This nanobody covers a patch of its target where greasy and charged surfaces meet. An exposed phenylalanine and a valine on a helical stretch offer hydrophobic footing, acidic residues sit beside them, and the surrounding loops add a lysine and arginines. The target is a glutaredoxin family protein from Microbacteriaceae; glutaredoxins are small proteins that carry out thiol-disulfide exchange. Structures and outcomes here all come from computation, not measurement, so every statement about binding is a prediction.

Target sequence: MTADTGVTVEAPAITVTIFSKNDCTNCTNTEKQLDRRGVPYREINVQEDTAPREEFGGRTPFEHVVETYGRQMPVVVVNDHARIDWWAGARIDKMLDLVKQFDEVGQLIPEDQRVAR

Starting binder sequence: QVQLQESGGGLVQAGGSLRLSCAASGRISSILLMGWYRQAPGKERELVATIAIGGSTRYADSVRGRFTIARDNAKNTVYLQMNSLNPEDTAVYYCNAMGFYSGDDGYFDYWGQGTQVTVSS

Computed backbone of the complex, before any changes:
């Protein structure tokens, strides 16, 4: 992340959003791996969070996901303030890359504060 | 494993009204988005209206104020009330439903067979 001159500035927090659905084994497994490894995220269940949202241009979470990304849950969206990256379904390679990205900028949740899974 | 059954099309005089219905059945957990599209001869299929499970709607500019989309989530049915019809509304109207199957991680995107709407001048 870009820092200004003359002062140490922490990089902006990388944001992770997991779009999920009910009864989704791949969603649960992805969340467990991220929890164990200390990657913070928010979860939006497209079957339960059905109201339009301003952050999605007035679309519902489901409309946003299928129009922008993919239909296979989970859809994981990563915003590092330079670009947005995403994947759909179970992608262990992408999950590990994300952990490394958080580690490189020191944004992993400390091990003693992580959710046990 | 999902079927869509459309009804309500037909021949109507300009200025008249029709109401289309589309009922979904099958192995459905939920239908998150339903809609109506139309295709006139020699043209591409175009959006008419959509309605999300929470009630949020979208309309094509050409039908705004004349058409109303509504859904009955308990019956997995979507309706299109078409008022002030004109000959340019003549087309085959298709129902679309997107959602998740019951019992697994699968999703569906199904289309109905289409119903003809003909507006005479």

Numbering runs straight along each chain, not by an antibody scheme. On the target, Phe62, Glu63, Val66 and Glu67 are helical, while Lys21, Val46, Gln47, Thr50, Pro52, Arg59, Arg71 and Met73 lie in loops. The binder reaches them with its three variable loops, CDR1, CDR2 and CDR3. Each step below changes the parent, meaning the best design so far.

### Step 1: A52N

What is the impact of A52N on the binding strength of this binder? Ala52 is a small CDR2 residue that only grazes the target's Thr60.

Binding strength is predicted to decrease, so the parent stays. Asn52 does gain contacts: it rests against the target's Thr60 and Glu63 and hydrogen-bonds to Glu63. Elsewhere, though, the binder's Leu33 loses its packing on Phe62, and its Ser56 loses Pro52. Perhaps the larger, polar side chain costs more in its surroundings than its new bond returns.

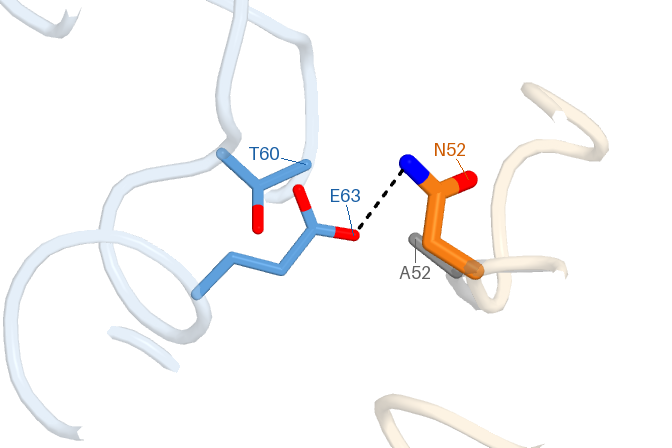
A52N, with the old side chain in gray, the new one in orange and the target's Thr60 and Glu63 in blue. In every panel, a dashed line is a polar contact in that particular model; the text goes by what most predictions agree on, which may be fewer bonds.

### Step 2: F100H

Is this binder improved by F100H? Phe100, in CDR3, is the binder's broadest hydrophobic contact, packing on the target's Lys21, Val46, Gln47, Phe62 and Met73.

It appears not; predicted binding worsens severely, and the parent is kept. The model no longer settles on a dependable placement for the binder, so no new contacts can be read for His100. Histidine is smaller and more polar than phenylalanine, which probably suits this largely greasy site poorly.

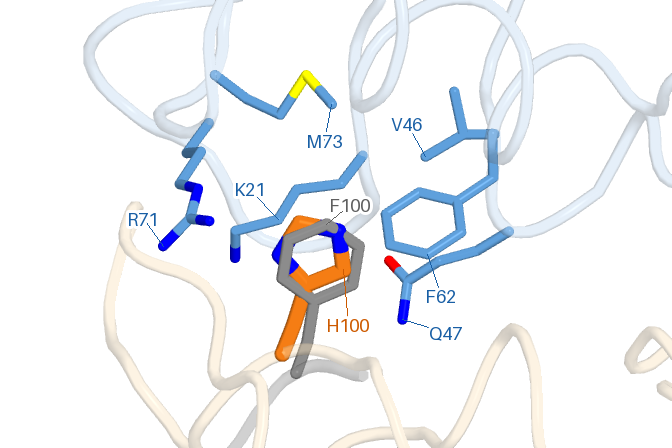
F100H, shown with the target's Lys21, Val46, Gln47, Phe62, Arg71 and Met73.

### Step 3: M98E

Suppose M98E is introduced: what happens to binding? Met98, also in CDR3, lays a flexible hydrophobic side chain on the target's Phe62.

Binding is predicted to decrease by a wide margin, and the mutation is dropped. The modelled complex loses its reliable arrangement, leaving nothing firm to say about what Glu98 touches. A likely reason is that a negative charge is a poor replacement for a greasy side chain against an aromatic ring.

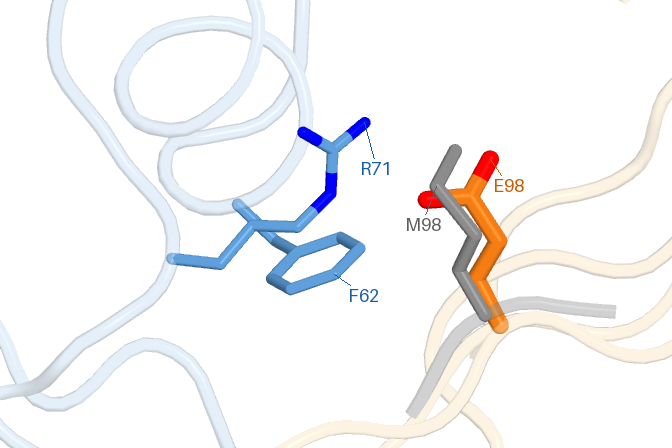
M98E, shown with the target's Phe62 and Arg71.

### Step 4: I53V

In which direction does I53V push binding? Ile53 sits in CDR2 and packs on the target's Thr50.

Nowhere, by prediction; it stays put, and the parent is unchanged. Val53 still packs on Thr50. Both side chains are branched and hydrophobic, and the slightly smaller valine seems to do the same job.

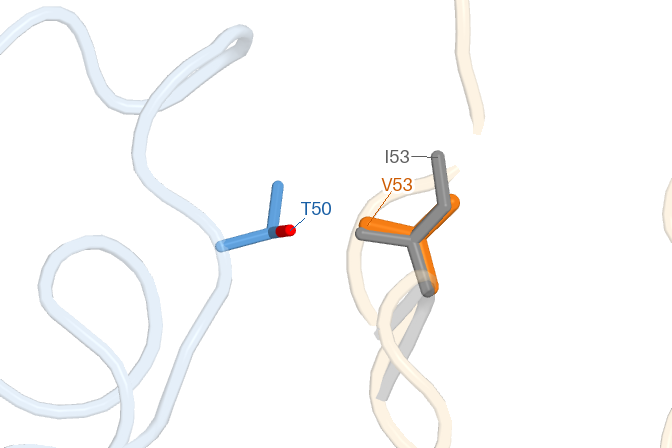
I53V, shown with the target's Thr50.

### Step 5: F100Q

What does F100Q do to this binder's binding strength? The mutation returns to Phe100 and its contacts with the target's Lys21, Val46, Gln47, Phe62 and Met73.

Binding strength is predicted to decrease greatly, and Phe100 remains. Again the computed complex offers no trustworthy pose from which to read Gln100's contacts. Glutamine has neither the aromatic ring nor the hydrophobic character of phenylalanine, a plausible cause of the loss.

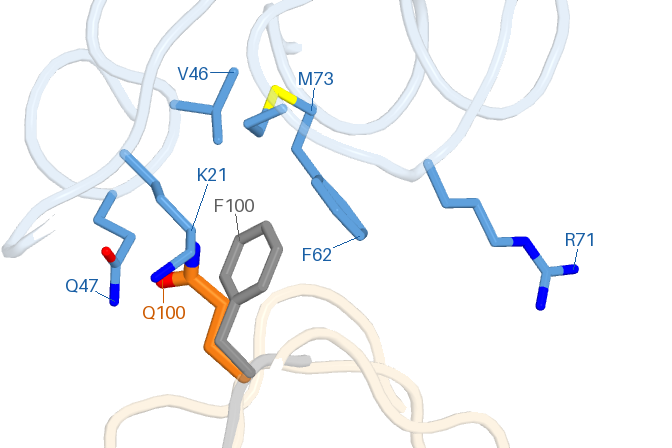
F100Q, with the variant laid onto the earlier design's pose beside the target's Lys21, Val46, Gln47, Phe62, Arg71 and Met73.

### Step 6: S56R

Is this binder improved by S56R? Ser56 is a short CDR2 residue that packs on the target's Pro52.

It appears so: predicted binding improves, and S56R joins the parent. Arg56 keeps Pro52 and extends to the target's Gly58, Arg59, Thr60 and Glu63. Its side chain hydrogen-bonds to the backbone of Gly58 and forms a salt bridge with Glu63. The longer reach and the pairing of opposite charges probably account for the gain.

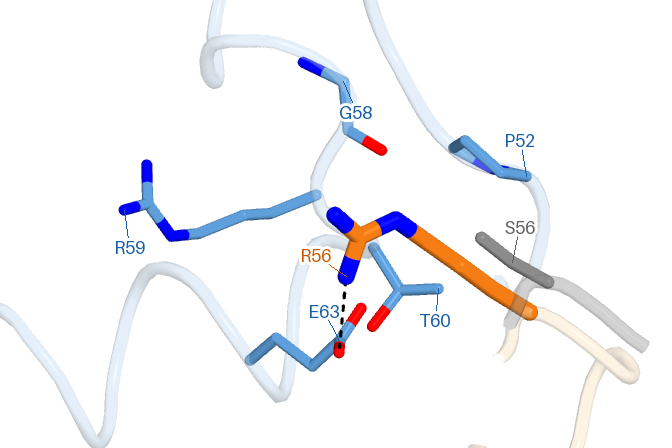
S56R, shown with the target's Pro52, Gly58, Arg59, Thr60 and Glu63.

### Step 7: S29R

With Arg56 now in the parent, what happens to binding if S29R is introduced? Ser29 is a small CDR1 residue that hydrogen-bonds to the target's Gln47.

Binding is predicted to decrease sharply, and Ser29 stays. The model finds no dependable placement, so Arg29's contacts remain unknown. Arginine is far larger than serine and positively charged; this position may not accommodate that change.

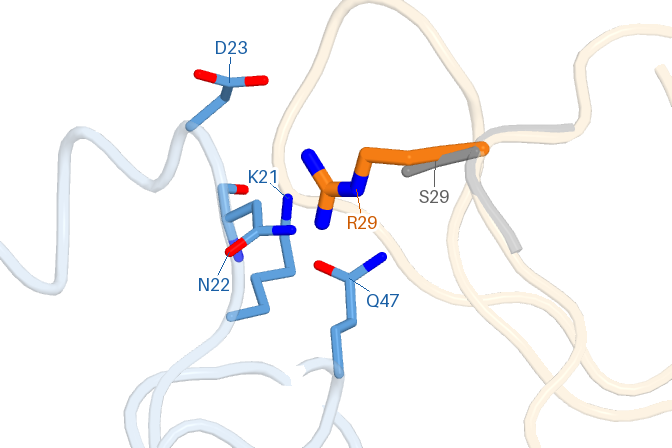
S29R, with the variant laid onto the earlier design's pose beside the target's Lys21, Asn22, Asp23 and Gln47.

### Step 8: D109T

In which direction does D109T push binding? Asp109, late in CDR3, packs on the target's Arg71 and forms a salt bridge with it.

Downward, and far, according to the prediction; the parent keeps Asp109. With Thr109 the complex is no longer modelled with any certainty. Threonine is uncharged and cannot replace the salt bridge to Arg71, which likely matters in this parent.

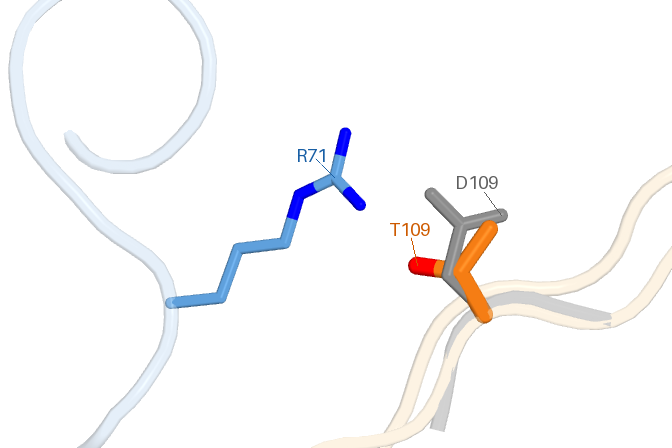
D109T, with the variant laid onto the earlier design's pose beside the target's Arg71.

### Step 9: G106E

What is the effect of G106E on binding strength? Gly106, in CDR3, has no lasting contact with the target.

Binding strength is predicted to be unaffected, so the mutation is not carried forward. Glu106 nevertheless packs on the target's Arg71 and forms a salt bridge with it. Nearby, the binder's Met98 gains Val66 and Tyr107 gains Phe62, while Tyr107 loses Gln72 and Asp109 no longer packs on Arg71. Since Asp109 already supplies a negative charge for Arg71, a second one may be largely redundant.

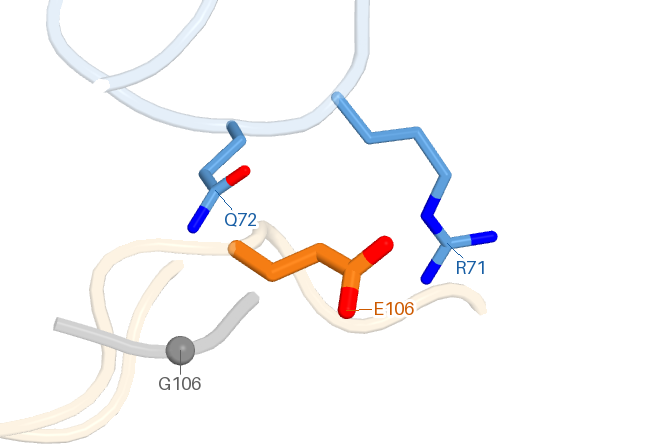
G106E, shown with the target's Arg71 and Gln72.

### Step 10: M98I

Is this binder improved by M98I? The parent still has Met98, packed on the target's Phe62.

It appears not; predicted binding does not change, and methionine stays. Ile98 keeps Phe62 and also touches the target's Arg71. The binder's Ala52 gains a contact with Glu63 while its Leu33 loses one. Both side chains at 98 are hydrophobic, which probably explains why they are interchangeable here.

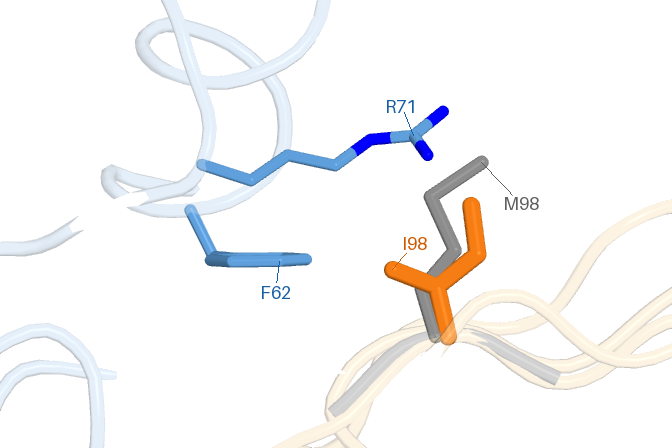
M98I, shown with the target's Phe62 and Arg71.

### Step 11: L33I, M98I and G106E

What happens to binding if L33I, M98I and G106E are introduced together? In the parent, Leu33 of CDR1 packs on the target's Phe62 and Glu63, Met98 packs on Phe62, and Gly106 has no steady contact.

Binding is predicted to increase, and all three mutations enter the parent. Ile33 keeps both of its predecessor's contacts, Ile98 touches the target's Phe62 and Val66, and Glu106 takes up a salt bridge with Arg71 as Asp109 gives up its own. The binder's Tyr107 also gains Phe62 and Val66. M98I and G106E were each neutral alone on this same parent, and L33I has not been tried alone, so the gain may come from L33I or from the combination.

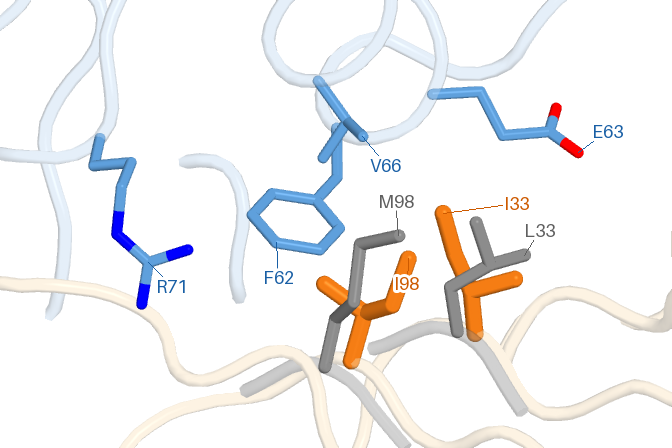
L33I and M98I, shown with the target's Phe62, Glu63, Val66 and Arg71.

### Step 12: I53T, F100L and Y107S

Which way do I53T, F100L and Y107S push binding as a set? Ile53 packs on the target's Thr50, and Phe100 covers Lys21, Val46, Gln47, Phe62 and Met73. Tyr107 packs on Phe62, Val66 and Arg71, and its backbone also hydrogen-bonds to Arg71.

Strongly downward, by prediction, and none is kept. The computed pose is too uncertain to assign contacts to the new residues. All three side chains become smaller and the two aromatic rings disappear, which could strip away packing, but the step cannot say which mutation does the damage.

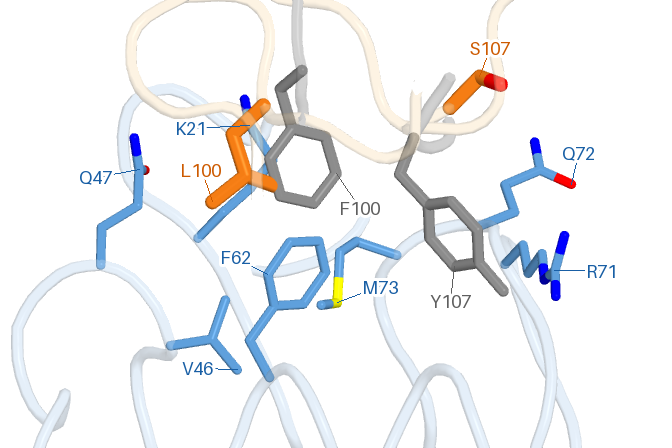
F100L and Y107S, shown with the target's Lys21, Val46, Gln47, Phe62, Arg71, Gln72 and Met73.

### Step 13: F100Y

How does F100Y affect this binder's binding strength? Phe100 still packs on the target's Lys21, Val46, Gln47, Phe62 and Met73, and tyrosine would preserve the aromatic ring.

Binding strength is predicted to decrease, though without the collapse seen with histidine or glutamine. The parent stays. Tyr100 touches the same five target residues, and the only listed loss is the binder's Arg56 letting go of Thr60. The contacts do not really explain the result; the added polar hydroxyl may be unwelcome.

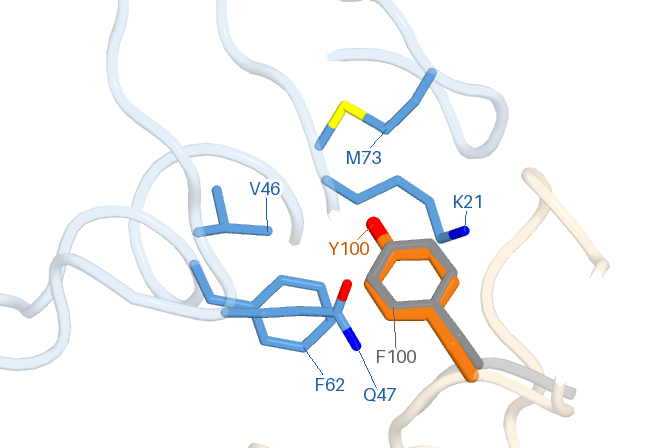
F100Y, shown with the target's Lys21, Val46, Gln47, Phe62 and Met73.

### Step 14: L32D

Is this binder improved by L32D? Leu32, in CDR1, packs on the target's Val46, Gln47 and Phe62.

It appears not; binding is predicted to worsen drastically, and Leu32 is retained. No convincing pose emerges for the Asp32 variant. Placing a negative charge where a hydrophobic side chain met valine and phenylalanine is the probable problem.

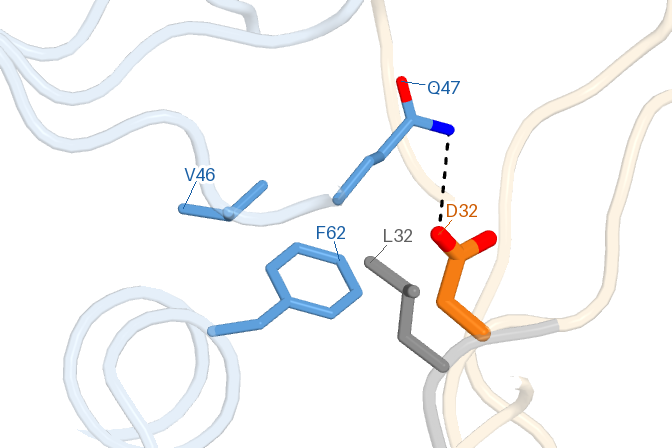
L32D, shown with the target's Val46, Gln47 and Phe62.

### Step 15: G54S, R56K and I98V

Now G54S, R56K and I98V go in together: what happens to binding? Gly54, in CDR2, brushes the target's Thr50. Arg56 spans Pro52 to Glu63 with its hydrogen bond and salt bridge, and Ile98 packs on Phe62 and Val66.

Binding is predicted to decrease heavily, so the parent is unchanged. Ser54 gains packing on Thr50, but Lys56 retains only Pro52 and Val98 only Phe62. The lost salt bridge to the target's Glu63 is a reasonable suspect, although the three mutations cannot be separated.

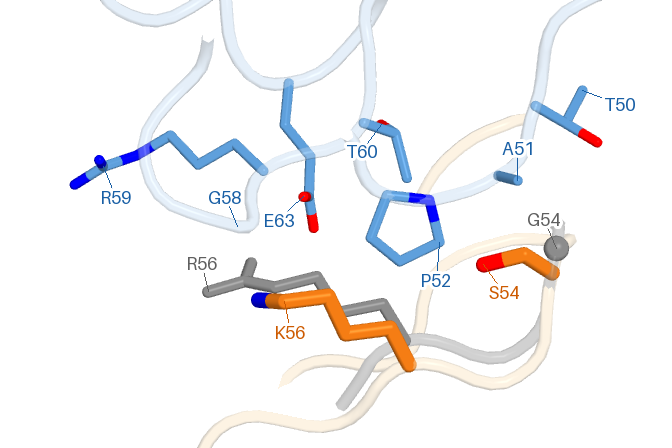
R56K and G54S, shown with the target's Thr50, Ala51, Pro52, Gly58, Arg59, Thr60 and Glu63.

### Step 16: S29A

In which direction does S29A push binding? Ser29 hydrogen-bonds to the target's Gln47, a bond that alanine's side chain cannot make.

Nowhere, the prediction says; it stays put, and serine remains. Ala29 has no steady contact with the target. The hydrogen bond appears to contribute little, and a small residue seems sufficient here.

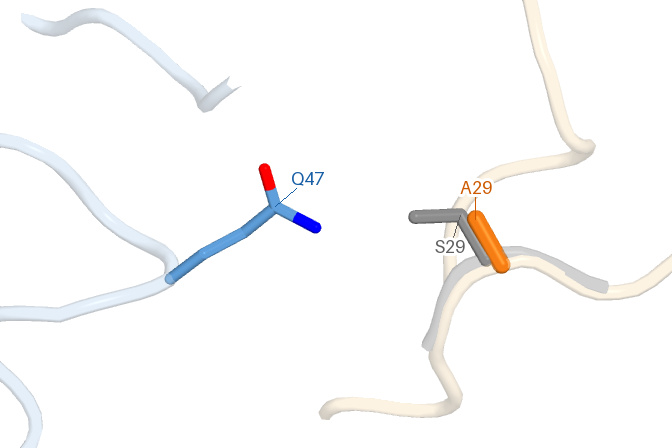
S29A, shown with the target's Gln47.

### Step 17: D105A

What is the impact of D105A on binding strength? Asp105, in CDR3, packs on the target's Lys21 and Cys24, forms a salt bridge with Lys21, and shares a backbone-to-backbone hydrogen bond with Met73.

Binding strength is predicted to decrease, and aspartate stays. Ala105 keeps the backbone bond with Met73 but loses the side-chain contacts. Losing the charge that pairs with the target's Lys21 is the likeliest reason.

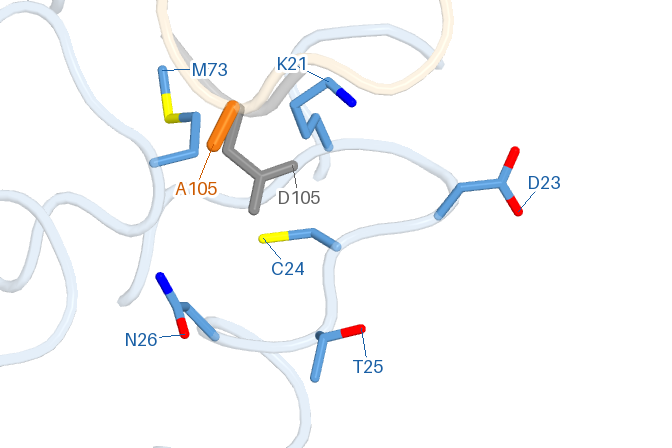
D105A, shown with the target's Lys21, Asp23, Cys24, Thr25, Asn26 and Met73.

### Step 18: F108L

Is this binder improved by F108L? Phe108, in CDR3, makes only marginal contact with the target's Arg71.

It appears not; predicted binding holds level, and the parent is kept. Leu108 is just as peripheral. Around it, the binder's Tyr107 gains Met73 and Asp109 regains a salt bridge with Arg71, while Arg56 loses Thr60. With so little contact at 108 itself, one hydrophobic residue seems as good as the other.

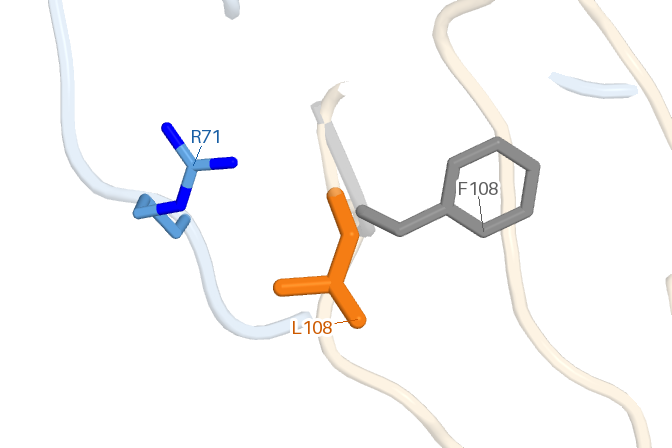
F108L, shown with the target's Arg71.

### Step 19: Y101G

What happens to binding if Y101G is introduced? Tyr101 lies in CDR3, next to Phe100, yet has no steady contact with the target.

Binding is predicted to increase, and Y101G is carried forward. Gly101 touches nothing on the target either, so the contacts do not explain the improvement. An indirect effect through the loop is possible, but nothing here demonstrates one.

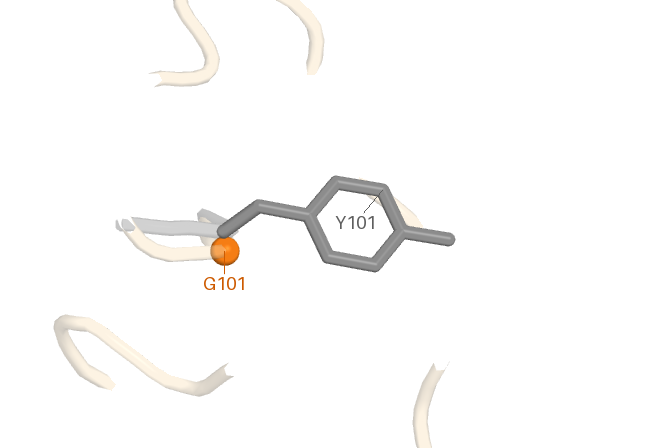
Y101G, at a position with no target residue close enough to be drawn.

### The final design

The overall best design combines S56R, L33I, M98I, G106E and Y101G, and is predicted to bind far better than the starting binder.

Final binder sequence: QVQLQESGGGLVQAGGSLRLSCAASGRISSILIMGWYRQAPGKERELVATIAIGGRTRYADSVRGRFTIARDNAKNTVYLQMNSLNPEDTAVYYCNAIGFGSGDDEYFDYWGQGTQVTVSS

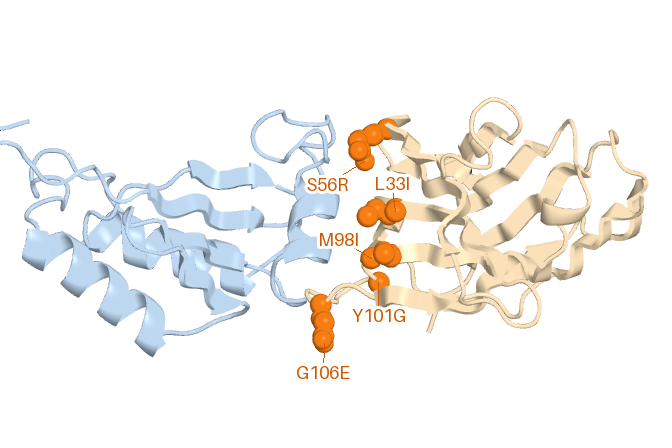
The whole final complex, with the target in pale blue, the binder in pale orange and the side chains that differ from the start as orange spheres.

### What this target wants from a binder

The predictions favor a hydrophobic center with matched charges around it. Position 100 is the clearest anchor: phenylalanine over the target's Phe62, Val46 and Met73 is predicted to outperform tyrosine, and histidine and glutamine fare much worse. Leucine failed there too, but only alongside other mutations. Positions 32 and 98 also call for hydrophobic side chains, with acids strongly disfavored; methionine and isoleucine are equivalent at 98 when swapped alone. Isoleucine at 33 belongs to a favored combination, but its own contribution is unproven.

Around that center, charge should complement the target. Arginine at 56 suits Glu63, and aspartate at 105 suits Lys21. Arg71 wants an acidic partner: Asp109 matters when 106 is glycine, while Glu106 can take over the salt bridge in the improved design. Whether Asp109 then becomes dispensable is untested.

At the edges, the predictions favor restraint. Alanine is preferred to asparagine at 52, valine can stand in for isoleucine at 53, and position 29 accepts serine or alanine but not arginine. Glycine at 101 helps for reasons the contacts do not reveal. Above all, the predictions favor keeping acids out of the greasy center and holding on to its aromatic anchor. Nor does an extra contact guarantee a better predicted result: Asn52 gained a hydrogen bond, and its computed binding still fell.